A nanobody against the serine-protein kinase RsbW

The starting design is a 118-residue nanobody that sits on a largely helical surface of RsbW, a serine-protein kinase from Sporomusa.

Target sequence: MVKKQMILKNNLDELEKLSANLEEFFEENDIAPKILFQVNLVLDELVTNIISYAYPDGLVHEMLIEISFADSTINLTVSDDGVAFDPTTIPEPDLNQSAEERELGGLGIYFVRQNMDCMEYQRLDGRNILFLQKVVGS

Starting nanobody: EVQLQASGGGLVQPGGSLRLSCAASGITSRIGYTSWYRQAPGKQREVVATILRGGTANYQDSVEGRFTISRDMAKNTVYLQMNSLKPEDTAVYFCNARTSGLSGEEYWGQGTQVTVSS

Folding the sequences together gives this model.
């Protein structure tokens, strides 16, 4: 099992640091670039949501992201100490409409769900903890 | 509000090159990623390439190695460099931007025609 932890400040500039760390982890473990893109997209959406909504005090805070790879499975943990928010409660958009006809909102969680095999939330010890899993094959 | 202006289409011979531009205006700081889509006559619109805020890109299999998506942050512009063009690449190309976050919004630019024929 291979693990990497990343600490990101609640600042959008940190997304470049996230991408660089993910690229390094994926290269070291020979995980396909298409999977890198999917995981990077998911984490960008989750981190941006935390940056936008978890800290109404406007002060500098840190998020912890852990990625591990074992048994052809990527496990992700995203945690923050912001206001409690469970993203798994956001409704899915109506998929019978074209992208041009879709209502605003809801699209972010849809992409997370389409790119991950598992997503579970808990609030523990004053932290939001989101666990995600993606099976990438053999 | 985000507004997108796509440009750079035209008529080109097979094997030629074009560069598409997607200029964004409005509240562009909220853009999380930008995509190029294309739609050929009688076909469904399909994603061609996407670039994330952090710079990571992804491509449809049929264009990988020939097309390059890139961005100029100072100009709020995303580019699609299209090389080794084939008749199958003939389509109206659209840029699309999505704002970041789990409740993000989607914005579309006007189409720009790319025609590849001898």
């Amino acid at each position: 099992m291979v693990k990497k932890q990343m600490i990101l400040k609640n600042n959008l500039d940190e997304l470049e640091k996230l991408s660089a760390n993910l690229e390094e982890f994926f290269e070291e473990n020979d995980i396909a670039p298409k999977i890198l893109f999917q995981v990077n997209l998911v984490l960008d959406e989750l981190v941006t949501n935390i940056i936008s909504y978890a800290y109404p005090d406007g002060l500098v805070h840190e998020m912890l992201i852990e990625i591990s790879f074992a048994d052809s499975t990527i496990n992700l943990t995203v945690s923050d100490d912001g206001v409690a928010f469970d993203p798994t409660t956001i409704p899915e958009p109506d998929l019978n409409q074209s992208a041009e006809e879709r209502e605003l909102g809801g699209l972010g969680i849809y992409f997370v769900r389409q790119n991950m095999d598992c997503m579970e939330y808990q609030r523990l010890d004053g932290r939001n903890i989101l666990f995600l899993q993606k099976v990438v094959g053999s | 509000e985000v507004q997108l202006q796509a440009s750079g289409g035209g008529l080109v011979q097979p094997g030629g090159s074009l560069r598409l531009s997607c200029a964004a205006s409005g509240i562009t700081s909220r853009i999380g990623y930008t995509s190029w889509y294309r739609q050929a006559p009688g076909k469904q619109r399909e994603v061609v390439a996407t670039i994330l805020r952090g710079g990571t890109a992804n491509y449809q299999d049929s264009v990988e190695g020939r097309f390059t998506i890139s961005r100029d942050m100072a100009k709020n512009t995303v580019y699609l460099q299209m090389n080794s063009l084939k008749p199958e690449d003939t389509a109206v190309y659209f840029c699309n931007a999505r704002t970041s976050g789990l409740s993000g919004e989607e914005y579309w630019g006007q189409g720009t025609q790319v025609t590849v024929s001898s």

Residues are numbered sequentially along each chain, without an antibody numbering scheme. All structures and outcomes described here are computed predictions, not measurements.

The binder's CDR2 loop gathers around target Phe37 and reaches neighbouring Asn40 and Leu41, with CDR1 also touching Leu41. CDR3 runs past target Glu45, Thr48 and Asn49 toward Ile90, while framework Asp61 forms a salt bridge with target Lys34. Each mutant is made from, and compared with, the best design so far, called the parent.

The first mutant carries Thr56Tyr in CDR2, where the threonine rests on target Phe37 and hydrogen-bonds to Asn40. Once this replacement is made, the binder is predicted to grip the target far more loosely than the parent does. No reliable pose emerges, so one can only infer that a large aromatic ring is hard to fit here.

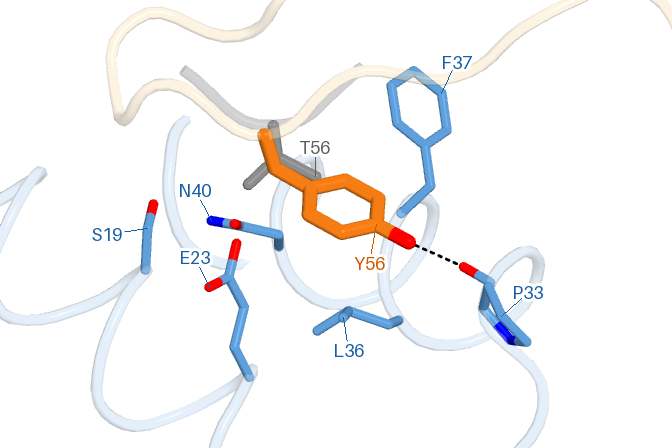
Thr56Tyr near target Leu36, Phe37 and Asn40, with the old side chain in gray, the new one in orange and target residues in blue. Dashes in these pictures mark polar contacts in a single prediction; some don't hold up in repeat predictions, and the text doesn't count them.

The next mutant pairs Thr56Val with Asn58Asp; both original residues touch target Phe37. There is reason to expect that the pair makes binding stronger. Val56 gives up the hydrogen bond but lies against target Glu23, Leu36 and Phe37, while Asp58 keeps its Phe37 contact and forms a salt bridge with target Lys34. Both preserve side-chain size, and either the nonpolar surface or the new charge could be responsible. This mutant becomes the parent.

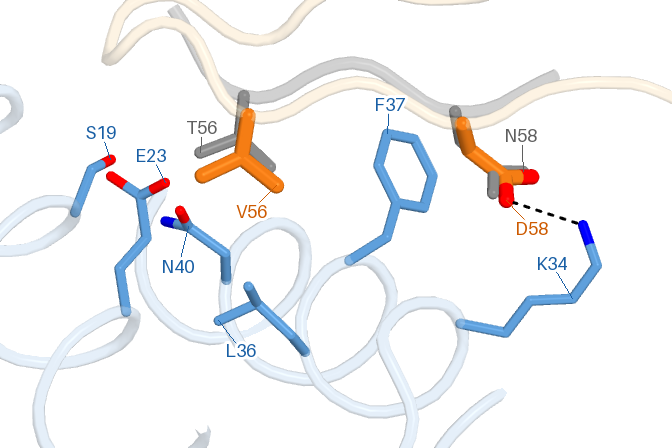
Thr56Val and Asn58Asp with target Glu23, Lys34, Leu36 and Phe37.

Tyr33Arg and Gly101Ala then alter the CDR1 residue that leans on target Leu41 and the CDR3 residue whose backbone hydrogen-bonds to target Glu45. Carrying both, the binder forms a predicted interaction far weaker than the parent's. The pose shifts: Arg33 only grazes Leu41, Ala101 meets target Asp44, and binder Ser100 and Leu102 leave target Thr48 and Asn49 for other partners. The added methyl may displace CDR3, though the arginine could also be at fault.

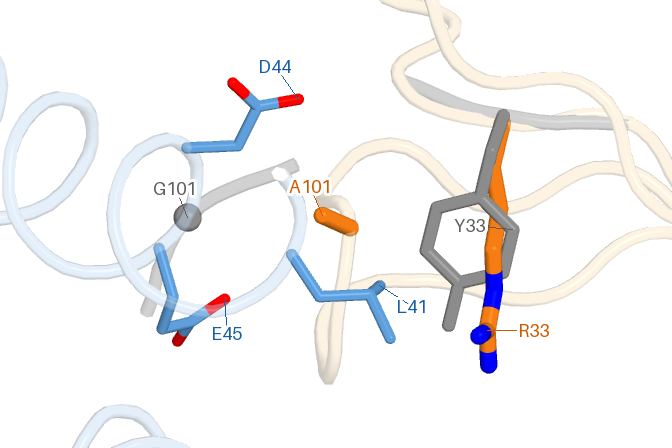
Gly101Ala and Tyr33Arg near target Leu41, Asp44 and Glu45, with the old binder laid onto the new pose.

Gly101Arg changes the same glycine on its own. With it, the modelled grip is far looser than the parent's. The backbone bond to target Glu45 disappears, and the arginine merely brushes Glu45, Thr48 and Ser52, forming no salt bridge. Glycine probably allows a close approach or a backbone shape that a side chain prevents.

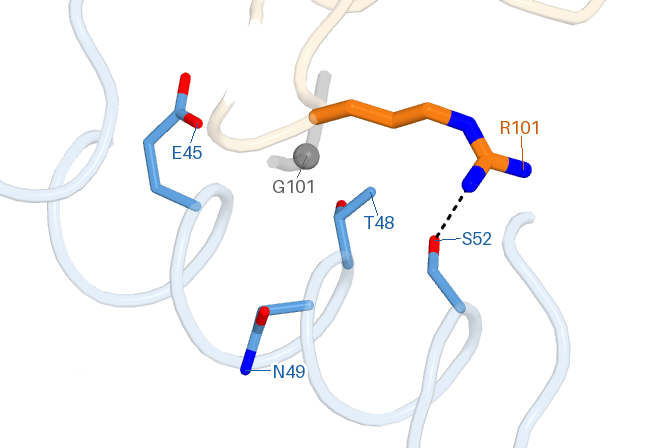
Gly101Arg beside target Glu45, Thr48 and Ser52.

Ser100Asp and Ser103His replace CDR3 serines, the former resting on target Thr48 and the latter skimming target Leu104 and Gly105. Together they are expected to make binding neither stronger nor weaker. Asp100 still lies on Thr48, His103 makes only glancing contacts, and the backbone of binder Gly101 gains a hydrogen bond to Thr48. Neither new side chain seems to find a useful new partner, and the parent is retained.

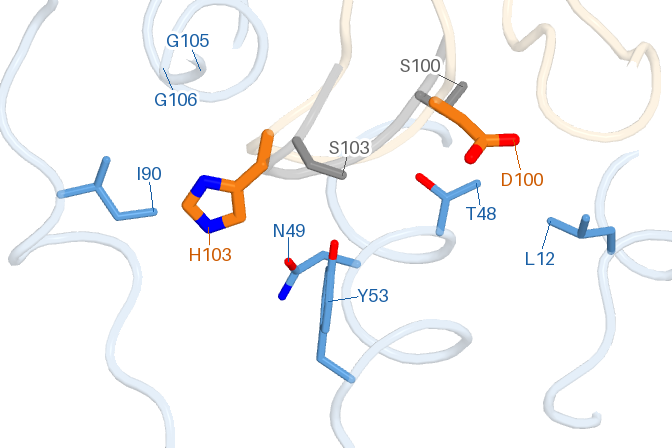
Ser100Asp and Ser103His with target Thr48, Asn49, Ile90, Gly105 and Gly106.

Val56Phe replaces the valine lying against target Glu23, Leu36 and Phe37, and Glu106Ile a CDR3 residue that hardly reaches target Ala99. The resulting interaction is predicted to be far weaker than the parent's. Phe56 extends to target Ser19 and Asn40, Ile106 meets target Leu104 and Leu107, and binder Arg53 and Ser100 pick up target Asp44. However, binder Tyr59 and Asp61 lose their bonds to target Lys34. The earlier tyrosine result suggests that bulk at position 56 is the trouble, although the isoleucine is not tested alone.

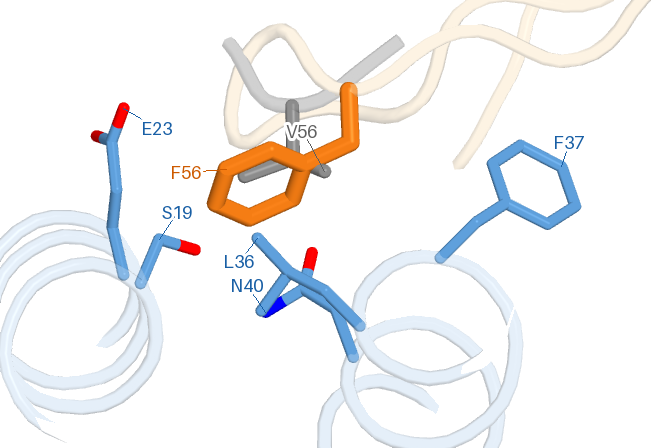
Val56Phe among target Ser19, Glu23, Leu36, Phe37 and Asn40.

Asp58Tyr acts on the residue that pairs with target Lys34 and touches Phe37, and Gly104Tyr on a CDR3 glycine in faint contact with target Leu104 and Gly105. Once both are made, the binder is expected to hold the target far more loosely. The prediction settles on no dependable pose. Loss of the charge, crowding by either ring and a changed loop shape are all possible causes.

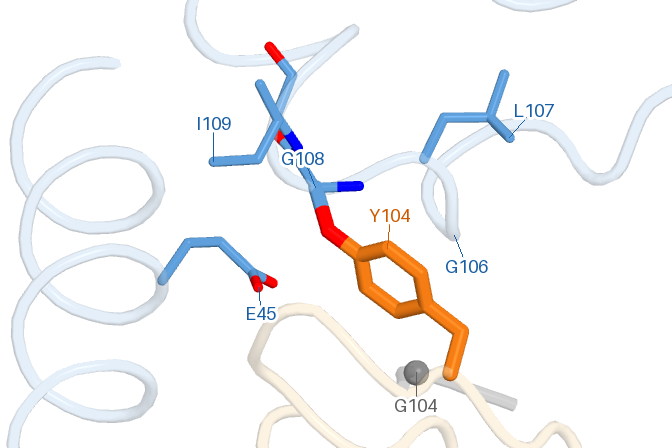
Gly104Tyr near target Glu45, Gly106, Leu107, Gly108 and Ile109.

Leu102Phe enlarges a CDR3 residue that rests on target Asn49 and Ile90 and shares a backbone hydrogen bond with target Gly106. There is reason to expect that it leaves binding about as strong as before. The ring reaches into a mostly nonpolar pocket that adds target Phe85, Pro87 and Ile109, and the backbone now bonds to Asn49. The Gly106 bond and the bridge from binder Asp61 to target Lys34 are lost, perhaps offsetting the fuller packing. The parent is unchanged.

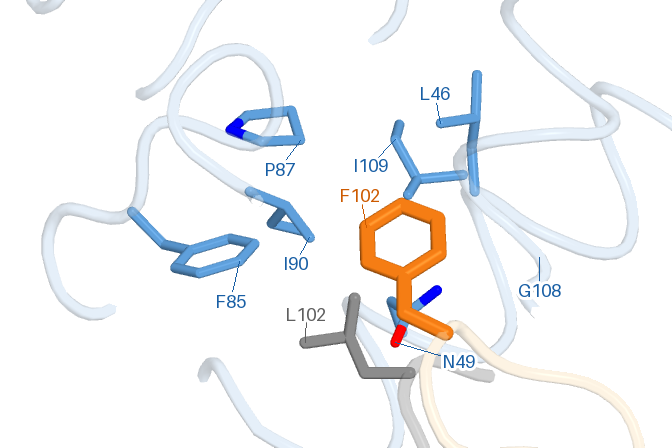
Leu102Phe among target Asn49, Phe85, Pro87, Ile90 and Ile109.

Leu102His revisits that position, together with Leu52Thr in CDR2, where the leucine covers target Phe37, Asn40 and Leu41. Carrying these, the binder forms a far weaker modelled interaction than the parent. Thr52 hydrogen-bonds to Asn40 but loses Leu41, and His102 offers only a backbone bond to target Asn49. Binder Tyr59 and Asp61 again release target Lys34. The new polar bonds apparently cannot make up for the lost hydrophobic packing.

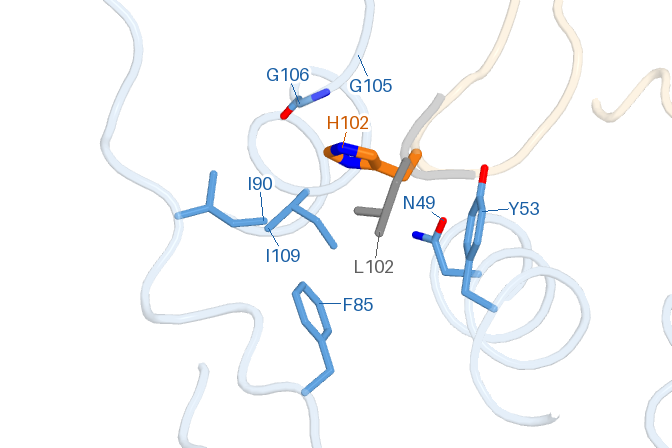
Leu102His near target Asn49, Phe85, Ile90 and Ile109.

Another mutant combines Leu102Phe with Tyr33Met, replacing the residues that touch target Asn49 and Ile90 and target Leu41, respectively. The binder is now predicted to grip more tightly than the parent does. Phe102 fills the pocket, also reaching target Leu46 and Gly108, and its backbone bonds to both Asn49 and Gly106. Binder Ser100 gains a hydrogen bond to target Thr48, while Met33 scarcely touches Leu41. Since Phe102 alone was neutral, methionine makes the difference in this setting, perhaps by letting CDR3 settle more deeply. Both replacements pass into the new parent.

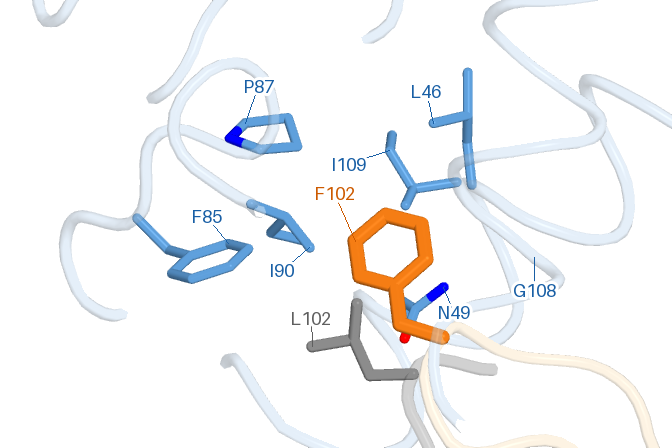
Leu102Phe with target Leu46, Asn49, Phe85, Pro87, Ile90, Gly108 and Ile109.

Phe102Thr changes the residue occupying that pocket, and Ala57Gly a CDR2 residue at the fringe of target Phe37. The pair is expected to make binding weaker. Thr102 keeps the backbone bonds and adds a side-chain bond to target Asn49, but of the pocket wall it packs only against Ile90. Binder Ser100 loses its bond to target Thr48. Gly57 remains peripheral, so the emptied pocket is the likelier cause, though a more flexible CDR2 may contribute.

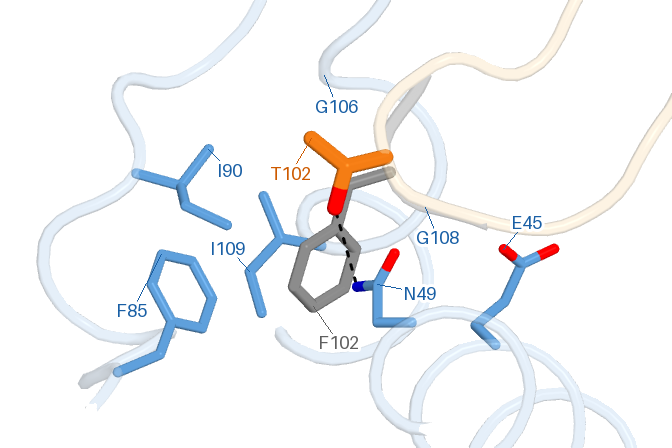
Phe102Thr with target Asn49, Phe85, Ile90, Gly106 and Ile109.

Asp58Ser and Gly101Leu replace the binder's partners for target Lys34 and Glu45, respectively. With both, the computed interaction is far weaker than the parent's. Ser58 keeps only target Phe37, and the pose shifts, placing Leu101 on target Leu41 and Phe111. Binder Arg98 leaves Phe111, and Ser100 leaves target Thr48. This again suggests that position 101 cannot accommodate a side chain, although the missing salt bridge may add to the cost.

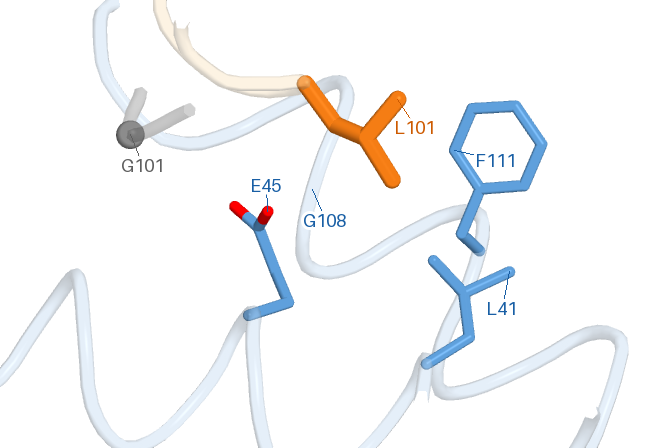
Gly101Leu near target Leu41, Glu45 and Phe111, with the old binder laid onto the new pose.

Thr50Trp and Leu52Val alter CDR2 residues that share target Phe37, the leucine also covering Asn40 and Leu41. Once they are made, the predicted grip is looser than the parent's. Both positions keep their partners, and binder Arg53 and Ser100 engage target Asp44, with Ser100 giving up its bond to Thr48. These contacts do not clearly explain the decline.

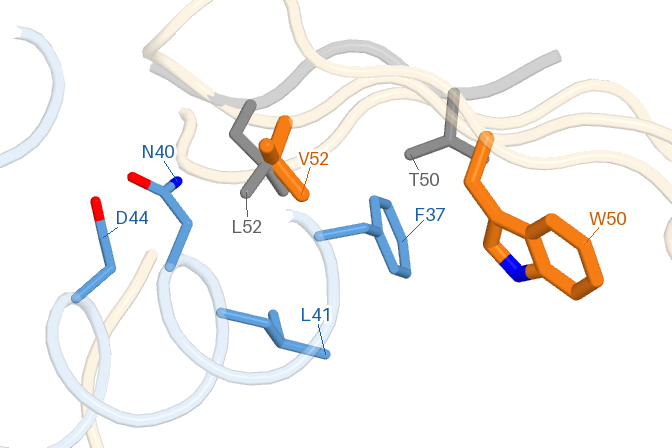
Leu52Val and Thr50Trp with target Phe37, Asn40, Leu41 and Asp44.

Leu52Asp changes the same leucine, alongside Tyr59Leu, whose tyrosine has only marginal contact with target Lys34. There is reason to expect that these make binding far weaker. No trustworthy pose is found. A carboxylate pressed against target Phe37 and Leu41 would lose its water with little compensation, a plausible cause that cannot be separated from the change at position 59.

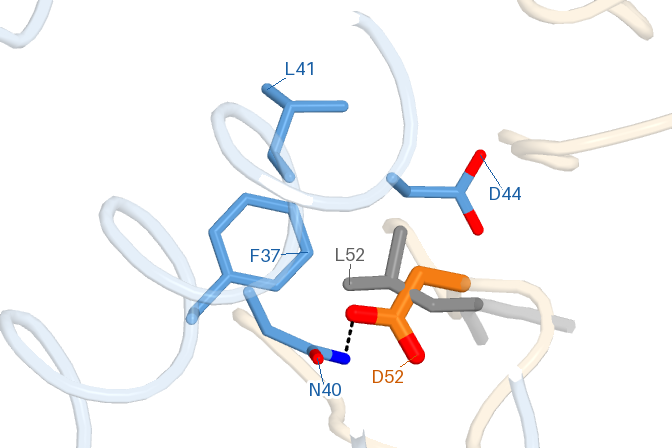
Leu52Asp near target Phe37, Asn40, Leu41 and Asp44.

Glu105Gln removes the charge from a CDR3 residue with no persistent target contact in the parent. Carrying it, the binder forms a predicted interaction that roughly matches the parent's. Gln105 only brushes target Glu103, so the charge probably matters little here, and the replacement is not kept.

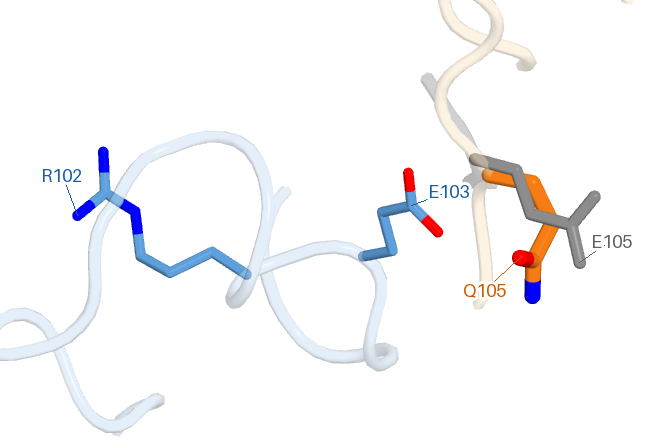
Glu105Gln near target Arg102 and Glu103.

Ser100Gly removes a side chain that rests on and hydrogen-bonds to target Thr48. Once it is made, the binder is expected to grip more tightly than the parent does. Gly100 makes only light contact with target Glu45 and Thr48. Binder Phe102 loses its backbone bond to target Gly106, while binder Arg53 gains a hydrogen bond to the backbone of target Leu12. The contacts offer no clear explanation, though a second glycine may let CDR3 turn with less strain. The replacement is kept.

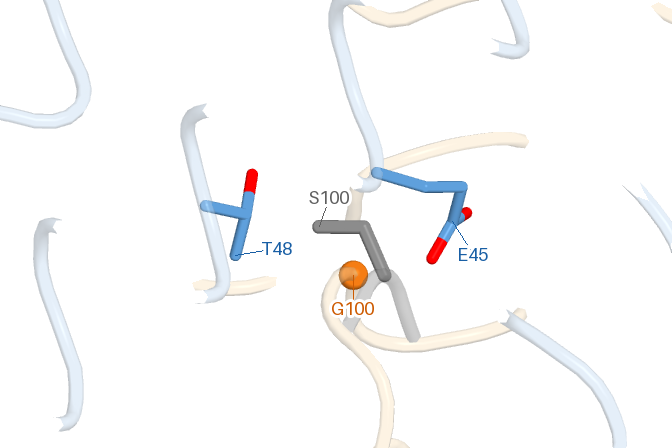
Ser100Gly beside target Glu45 and Thr48.

The best design overall therefore carries Tyr33Met, Thr56Val, Asn58Asp, Ser100Gly and Leu102Phe. Its modelled interface is confident, and its predicted binding is far stronger than that of the starting design.

Final nanobody: EVQLQASGGGLVQPGGSLRLSCAASGITSRIGMTSWYRQAPGKQREVVATILRGGVADYQDSVEGRFTISRDMAKNTVYLQMNSLKPEDTAVYFCNARTGGFSGEEYWGQGTQVTVSS

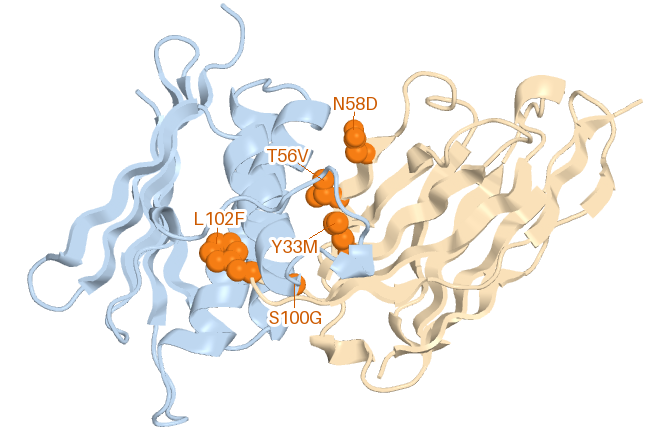
The final complex, with the target in pale blue, the binder in pale orange and side chains that differ from the start as orange spheres.

The predictions favor a binder anchored at two hydrophobic sites. Around target Phe37 and Leu41, they favor leucine at binder position 52, compact residues such as Thr50 and Val56, and aspartate at 58 facing target Lys34. In the pocket lined by target Phe85, Ile90 and Ile109, they favor phenylalanine at 102, accompanied by methionine at 33, which ends up against target Phe111. Between these sites, glycines at 100 and 101 suit the passage over target Glu45 and Thr48. Binder Arg53, Arg98 and Ser103 complete the final model with polar links to target Asp13, Glu45 and Tyr53, respectively, though their individual worth is not established.

The predictions disfavor a side chain at 101, aromatic bulk at 56, polar residues at 52 or 102, and removal of the charge at 58, with the caution that most of these were tested alongside another replacement. Additional contacts alone are a poor guide when they come at the expense of the way the two loops sit.